Student: What is the starting design, and how does it sit?

Tutor: It is a 90-residue helical minibinder against serine acetyltransferase. Nothing here is measured: all structures and binding effects are computed predictions.

Student: These are the sequences.

Target: MSHRGAVIINPKTVIGDNINIATGVTIGQTNRGEKQGCPVIGNRVWIGTNAVIVGKITIGDDVLIAPNSYVNVDIPSHSVVVGNPAKIMPRENATEGYINNIV

Starting binder: DSEYEREYYKQPMSEKDMEDLEQFADAFFEEMGRQFKDKERVERKKRRFLKKIRKVKQKPEKTMKDMYKLLDEMFDIKDELKKEEAEEAQ

This is the structural model for those sequences.
Amino acid sequence: MSHRGAVIINPKTVIGDNINIATGVTIGQTNRGEKQGCPVIGNRVWIGTNAVIVGKITIGDDVLIAPNSYVNVDIPSHSVVVGNPAKIMPRENATEGYINNIV
Amino acid sequence: DSEYEREYYKQPMSEKDMEDLEQFADAFFEEMGRQFKDKERVERKKRRFLKKIRKVKQKPEKTMKDMYKLLDEMFDIKDELKKEEAEEAQ
């Protein structure tokens, strides 16, 4: 793990069930501003390679976060999230087929 | 929900948004190549999809509606691949 892009998760992060987190992902608190705190992440969330999720934000259920996305705002359930700054695209069953048995 | 979609559809799509979509498309089809047995079929669908991206890149005024349509197409392709592979397993 240490030589393939580490996953860094602040221990105060709340994470639901059926979560897939790719390599290089950072989930943590922001050190500045009114959004100080750590994310709360719901169920059935797929987080792509090198994505960054920071701040006191809520990510709902059934959310696909594309690789290299930068997320510092609340994300509704049933969303596809792409890019930096993040663009949020409503989509039912966004994670269907991506969330399988976690190994 | 339709009010949220209308607002989102009208926002302009920047060059950076297009870059981010292209990076996502590359990763998406790489994942499809890992999930499905017929790698050549995945590659053909990817090429067809990239042609659609090139057409959108030529539009003088791109909006998030264009981005949504491309994302929908990508997920439609995944659904097609699932169906085709299930049929071949019979």

Tutor: Helices 2 and 4 make most of the contacts. Binder Phe24, Met67, Leu71 and Phe75 cover a hydrophobic patch including target Leu64, Val80, Val82 and Met89, with polar contacts around it.

Student: Is the Glu31Asp mutant predicted to bind less or more avidly than the parent sequence, our best so far?

Tutor: About equally, so the parent stays. Either acid on helix 2 only grazes target Tyr98, so shortening it probably matters little.

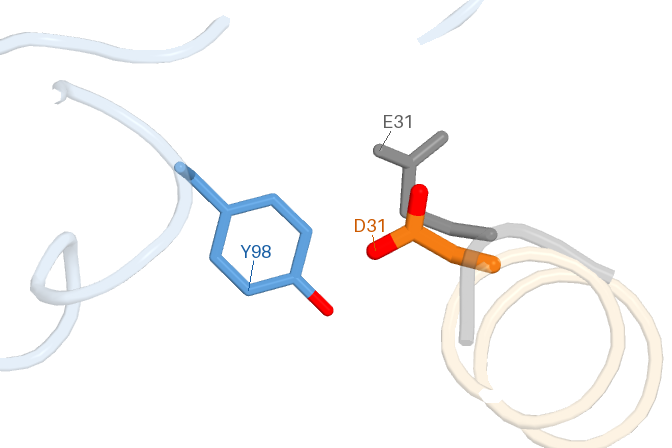
Glu31Asp beside target Tyr98, with the old side chain gray, the new one orange and target residues blue. Dashes in these pictures mark polar contacts in a single prediction; some don't hold up in repeat predictions, and the text doesn't count them.

Student: What's the binding outcome of Phe24Tyr + Met67Gln?

Tutor: A large predicted reduction, with no reliable pose. Phe24 lies against target Leu64, Ala66, Pro67, Val80 and Val82, and Met67 against Val82 and Met89. Both substitutions add polar groups that may be costly to bury.

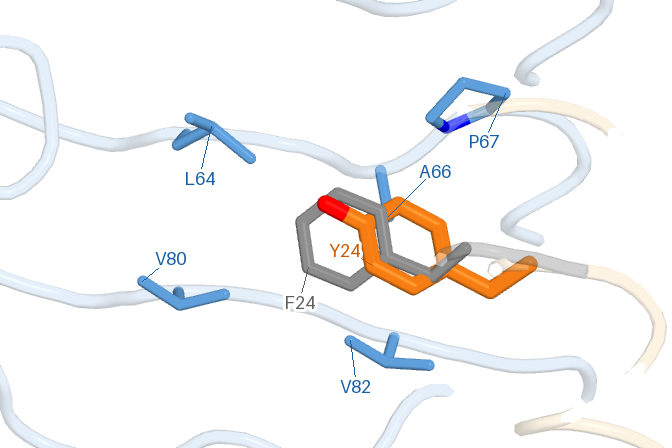
Phe24Tyr with target Leu64, Ala66, Pro67, Val80 and Val82.

Student: Would Asp20Gly + Met32Val bind better or worse?

Tutor: Far worse in the prediction, and the placement is uncertain. Asp20 hydrogen-bonds to the backbone of target Asn84, and Met32 touches target Tyr98. Glycine loses that side-chain bond, valine has less reach, and both may destabilize helix 2.

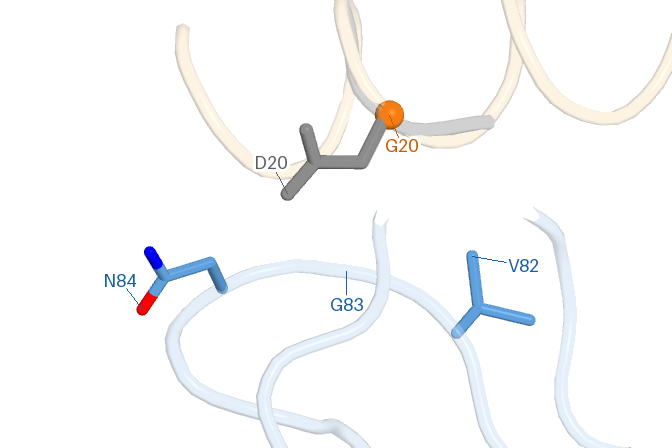
Asp20Gly, overlaid on the parent's pose, with target Val82, Gly83 and Asn84.

Student: Does Lys16Glu + Lys78Arg bind less or more avidly?

Tutor: Less avidly, by prediction, with no dependable pose. The lysines hydrogen-bond to the target backbone at Asn84 and Glu96, respectively. Glutamate cannot donate such a bond and arginine has a different shape, so either could be responsible.

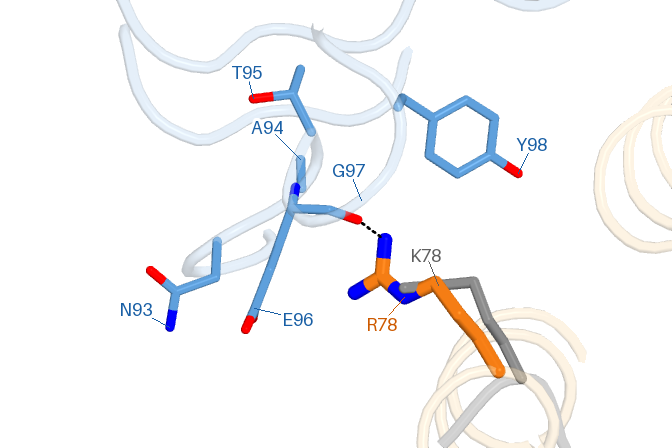
Lys78Arg with the target loop from Asn93 to Tyr98.

Student: What comes of Tyr4Ser + Phe28Lys?

Tutor: A large predicted reduction, again without a trustworthy pose. Tyr4 has no lasting target contact, while Phe28 rests on target Tyr98. Trading that ring for a charge is the likelier cause, though it isn't isolated.

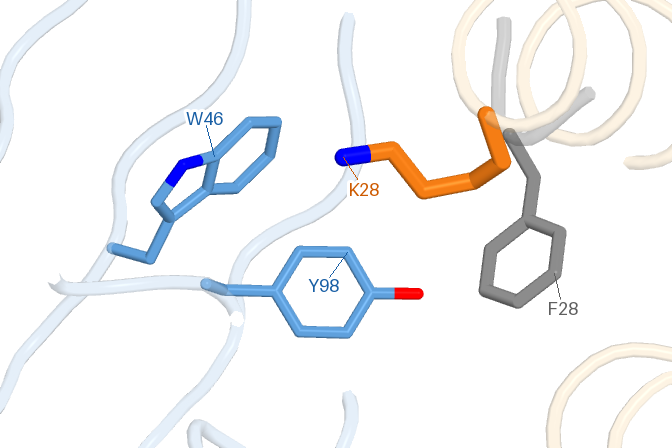
Phe28Lys with target Trp46 and Tyr98.

Student: Would Glu5Phe bind better or worse?

Tutor: Better in the model, making it the new parent. Glu5 on helix 1 has no stable contact, whereas phenylalanine reaches target Pro90, plausibly because aromatic rings pack well against proline. Binder Gln35 also gains a hydrogen bond to target Gly97's backbone.

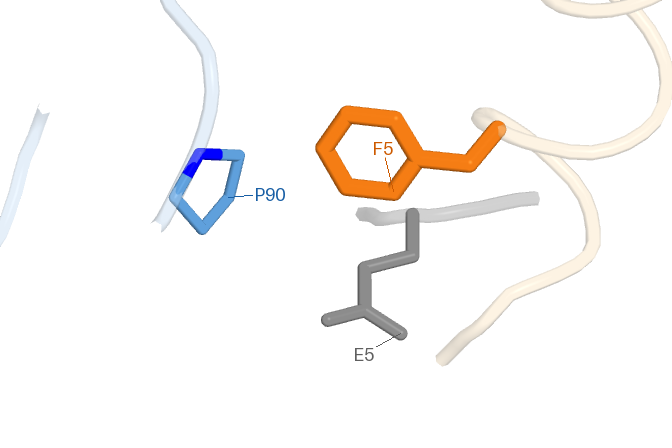
Glu5Phe with target Pro90.

Student: Is Phe24Tyr + Phe75Asp less or more avid?

Tutor: Far less avid, as computed, with no convincing pose. Both phenylalanines cover target Leu64 and Val80, where a hydroxyl or a charge probably fits poorly. Phe24Tyr appears in two large losses, but never alone.

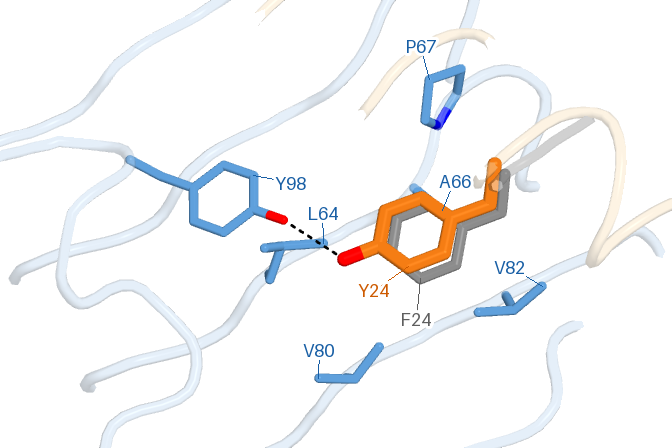
Phe24Tyr with target Leu64, Ala66, Pro67, Val80, Val82 and Tyr98.

Student: What's the outcome of Met64Leu + Phe75Tyr?

Tutor: A predicted improvement, and both carry forward. Binder residue 64 touches target Lys87 either way. Tyr75 leaves target Leu64 but keeps Val80 and Arg91, and adds a hydrogen bond to the backbone of Ala94. A ring with a polar tip seems to suit this edge of the patch, though the leucine may contribute.

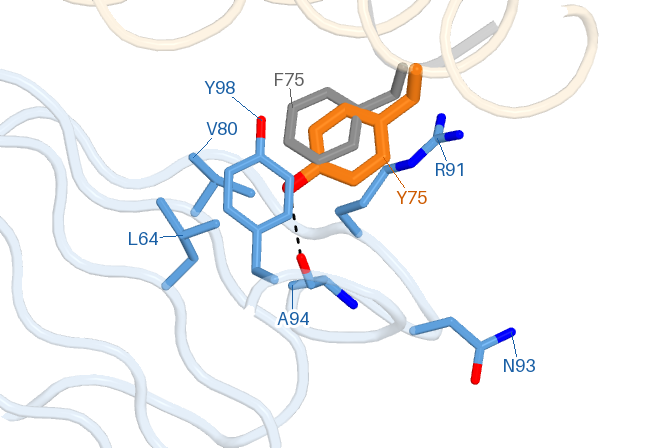
Phe75Tyr with target Leu64, Val80, Arg91, Asn93, Ala94 and Tyr98.

Student: Would Asp17Ser bind better or worse?

Tutor: Far worse, the model predicts. Asp17 on helix 2 forms a salt bridge with target Lys87, which the short, neutral serine hardly reaches. This lone substitution suggests the charge pair matters greatly.

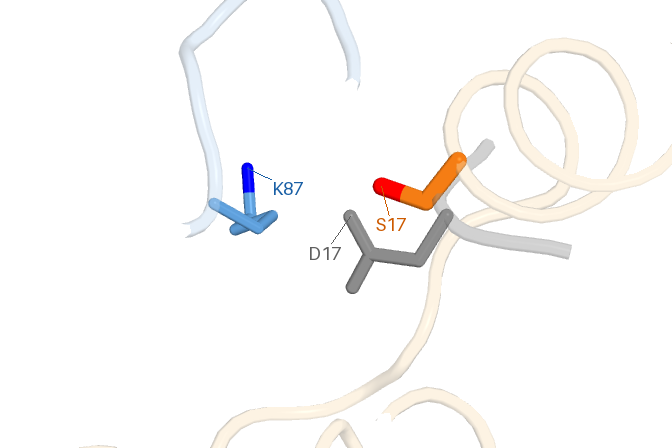
Asp17Ser with target Lys87.

Student: Does Tyr8Arg + Glu88Asp bind less or more avidly?

Tutor: More avidly in the prediction, so this becomes the parent. Arg8 gives up Tyr8's contact with target Lys87 and its hydrogen bond to the backbone of Ile88. Binder Tyr68 takes over both, perhaps because room opens up, while Phe5 leaves target Pro90. Binder residue 88 has no lasting contact either way, and the credit can't be divided.

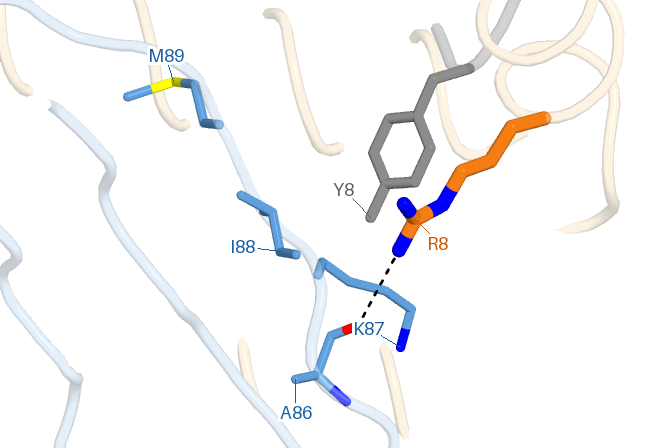
Tyr8Arg with target Ala86, Lys87, Ile88 and Met89.

Student: What's the outcome of Asp1Ser?

Tutor: No meaningful predicted shift, so it isn't kept. Neither residue at the binder's tip engages the target.

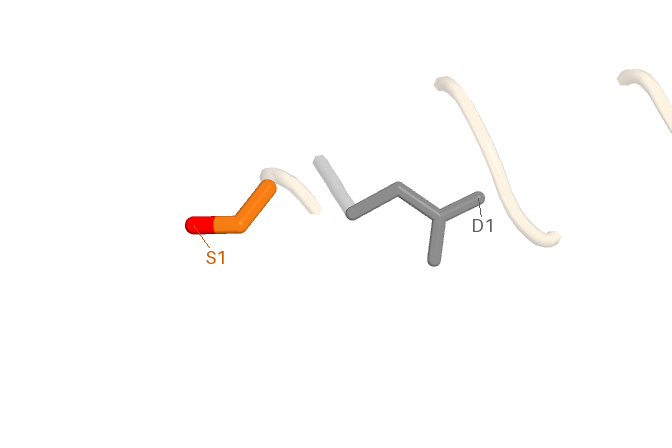
Asp1Ser, with no target residue close enough to draw.

Student: Would Glu30Asp + Tyr68Ser bind better or worse?

Tutor: Worse in the model. Residue 30 has no regular target contact in either form. Tyr68 on helix 4 spans target Lys87, Ile88 and Met89, while serine only brushes Met89, and the binder shifts. Losing the ring and its hydrogen bond is the likelier cause.

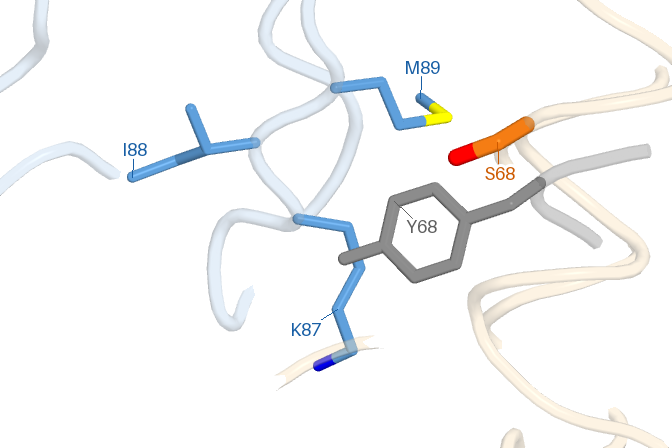
Tyr68Ser with target Lys87, Ile88 and Met89.

Student: Is Asp1Ser + Glu61Gly less or more avid?

Tutor: About equally avid, as predicted, so the parent stands. Both positions lie in binder loops and stay clear of the target.

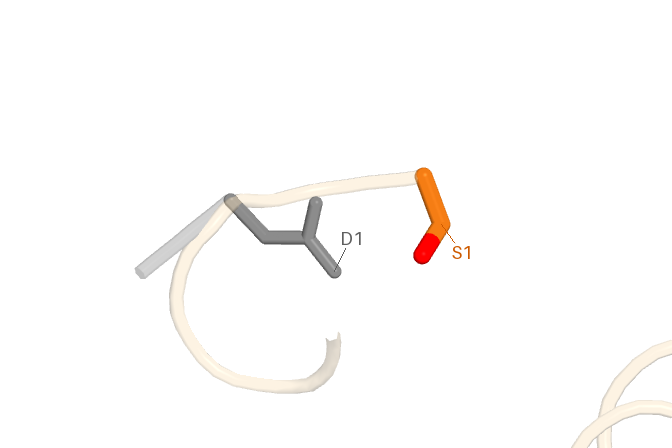
Asp1Ser, with the parent overlaid on the new pose and no target residue close enough to draw.

Student: What comes of Glu15Asp + Leu50Met?

Tutor: A predicted reduction. Neither position, on helices 2 and 3, holds the target before or after, so direct contacts don't explain it. Binder Tyr68 does lose its bond to target Ile88, possibly through a change in helix packing.

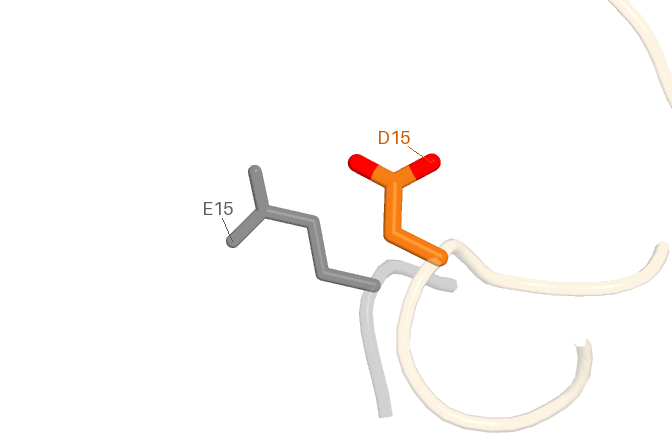
Glu15Asp, with no target residue close enough to draw.

Student: Would Asp17Ser + Tyr68Val bind better or worse?

Tutor: Far worse, by prediction. The salt bridge to target Lys87 disappears, valine retains only Met89 among Tyr68's partners, and the pose moves. Asp17Ser is already very costly alone, so valine's share is unclear.

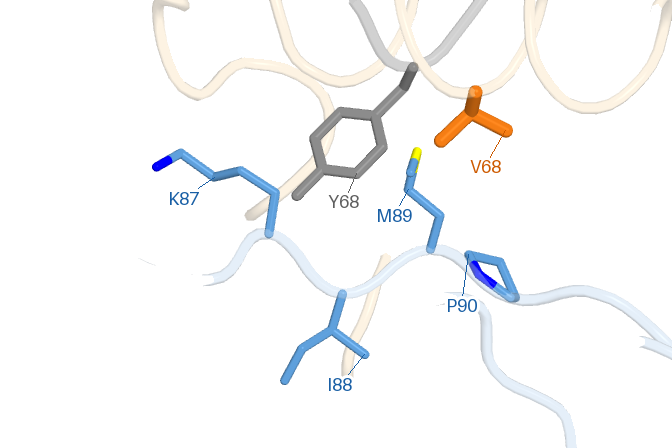
Tyr68Val with target Lys87, Ile88, Met89 and Pro90.

Student: Does Arg8His + Leu71Val bind less or more avidly?

Tutor: About equally in the model, and neither is kept. Histidine, like arginine, has no persistent target contact. Val71 loses target Val82 but keeps Met89, suggesting a smaller hydrophobic residue can suffice there.

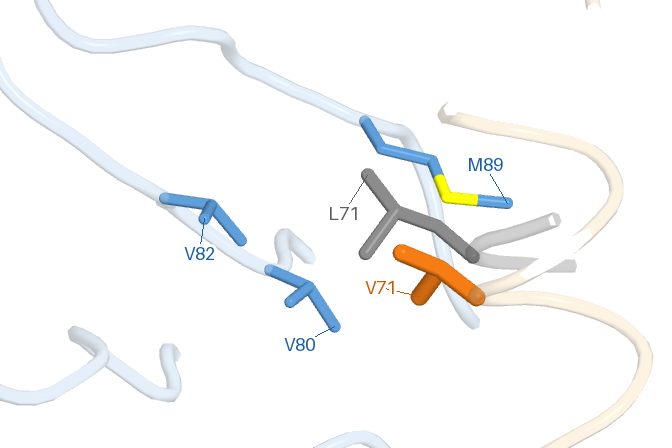
Leu71Val with target Val80, Val82 and Met89.

Student: Which design is best overall?

Tutor: The one carrying Glu5Phe + Tyr8Arg + Met64Leu + Phe75Tyr + Glu88Asp. It is predicted to bind far better than the start, with a confidently modelled interface.

Final binder: DSEYFRERYKQPMSEKDMEDLEQFADAFFEEMGRQFKDKERVERKKRRFLKKIRKVKQKPEKTLKDMYKLLDEMYDIKDELKKEEAEDAQ

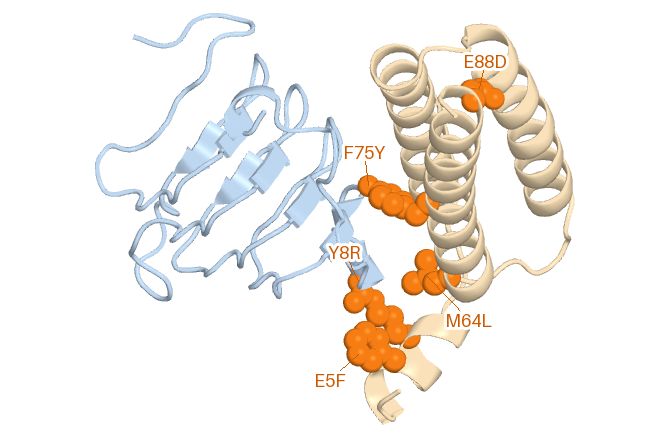
The final complex, with the target pale blue, the binder pale orange and the changed side chains as orange spheres.

Student: What does this target want from a binder?

Tutor: The predictions favor a hydrophobic center, with binder Phe24 and an aliphatic residue at 71 covering the patch around target Val82. At its edges, they favor tyrosines at binder 68 and 75, which both pack and hydrogen-bond to the target backbone.

They also favor acids facing the target's positive charges. Binder Asp17 pairs with Lys87, the best-supported case, while Asp72, Asp76 and Asp79 pair with Arg91. Binder Asp20 and Lys78 bond to the backbone of target loops, and Met32 covers target Tyr98.

They argue against neutralizing Asp17 and, less cleanly because the substitutions come in pairs, against shrinking Tyr68 or putting polar groups in the center. Binder loop positions 1 and 61 look tolerant, but helix positions away from the interface can still matter.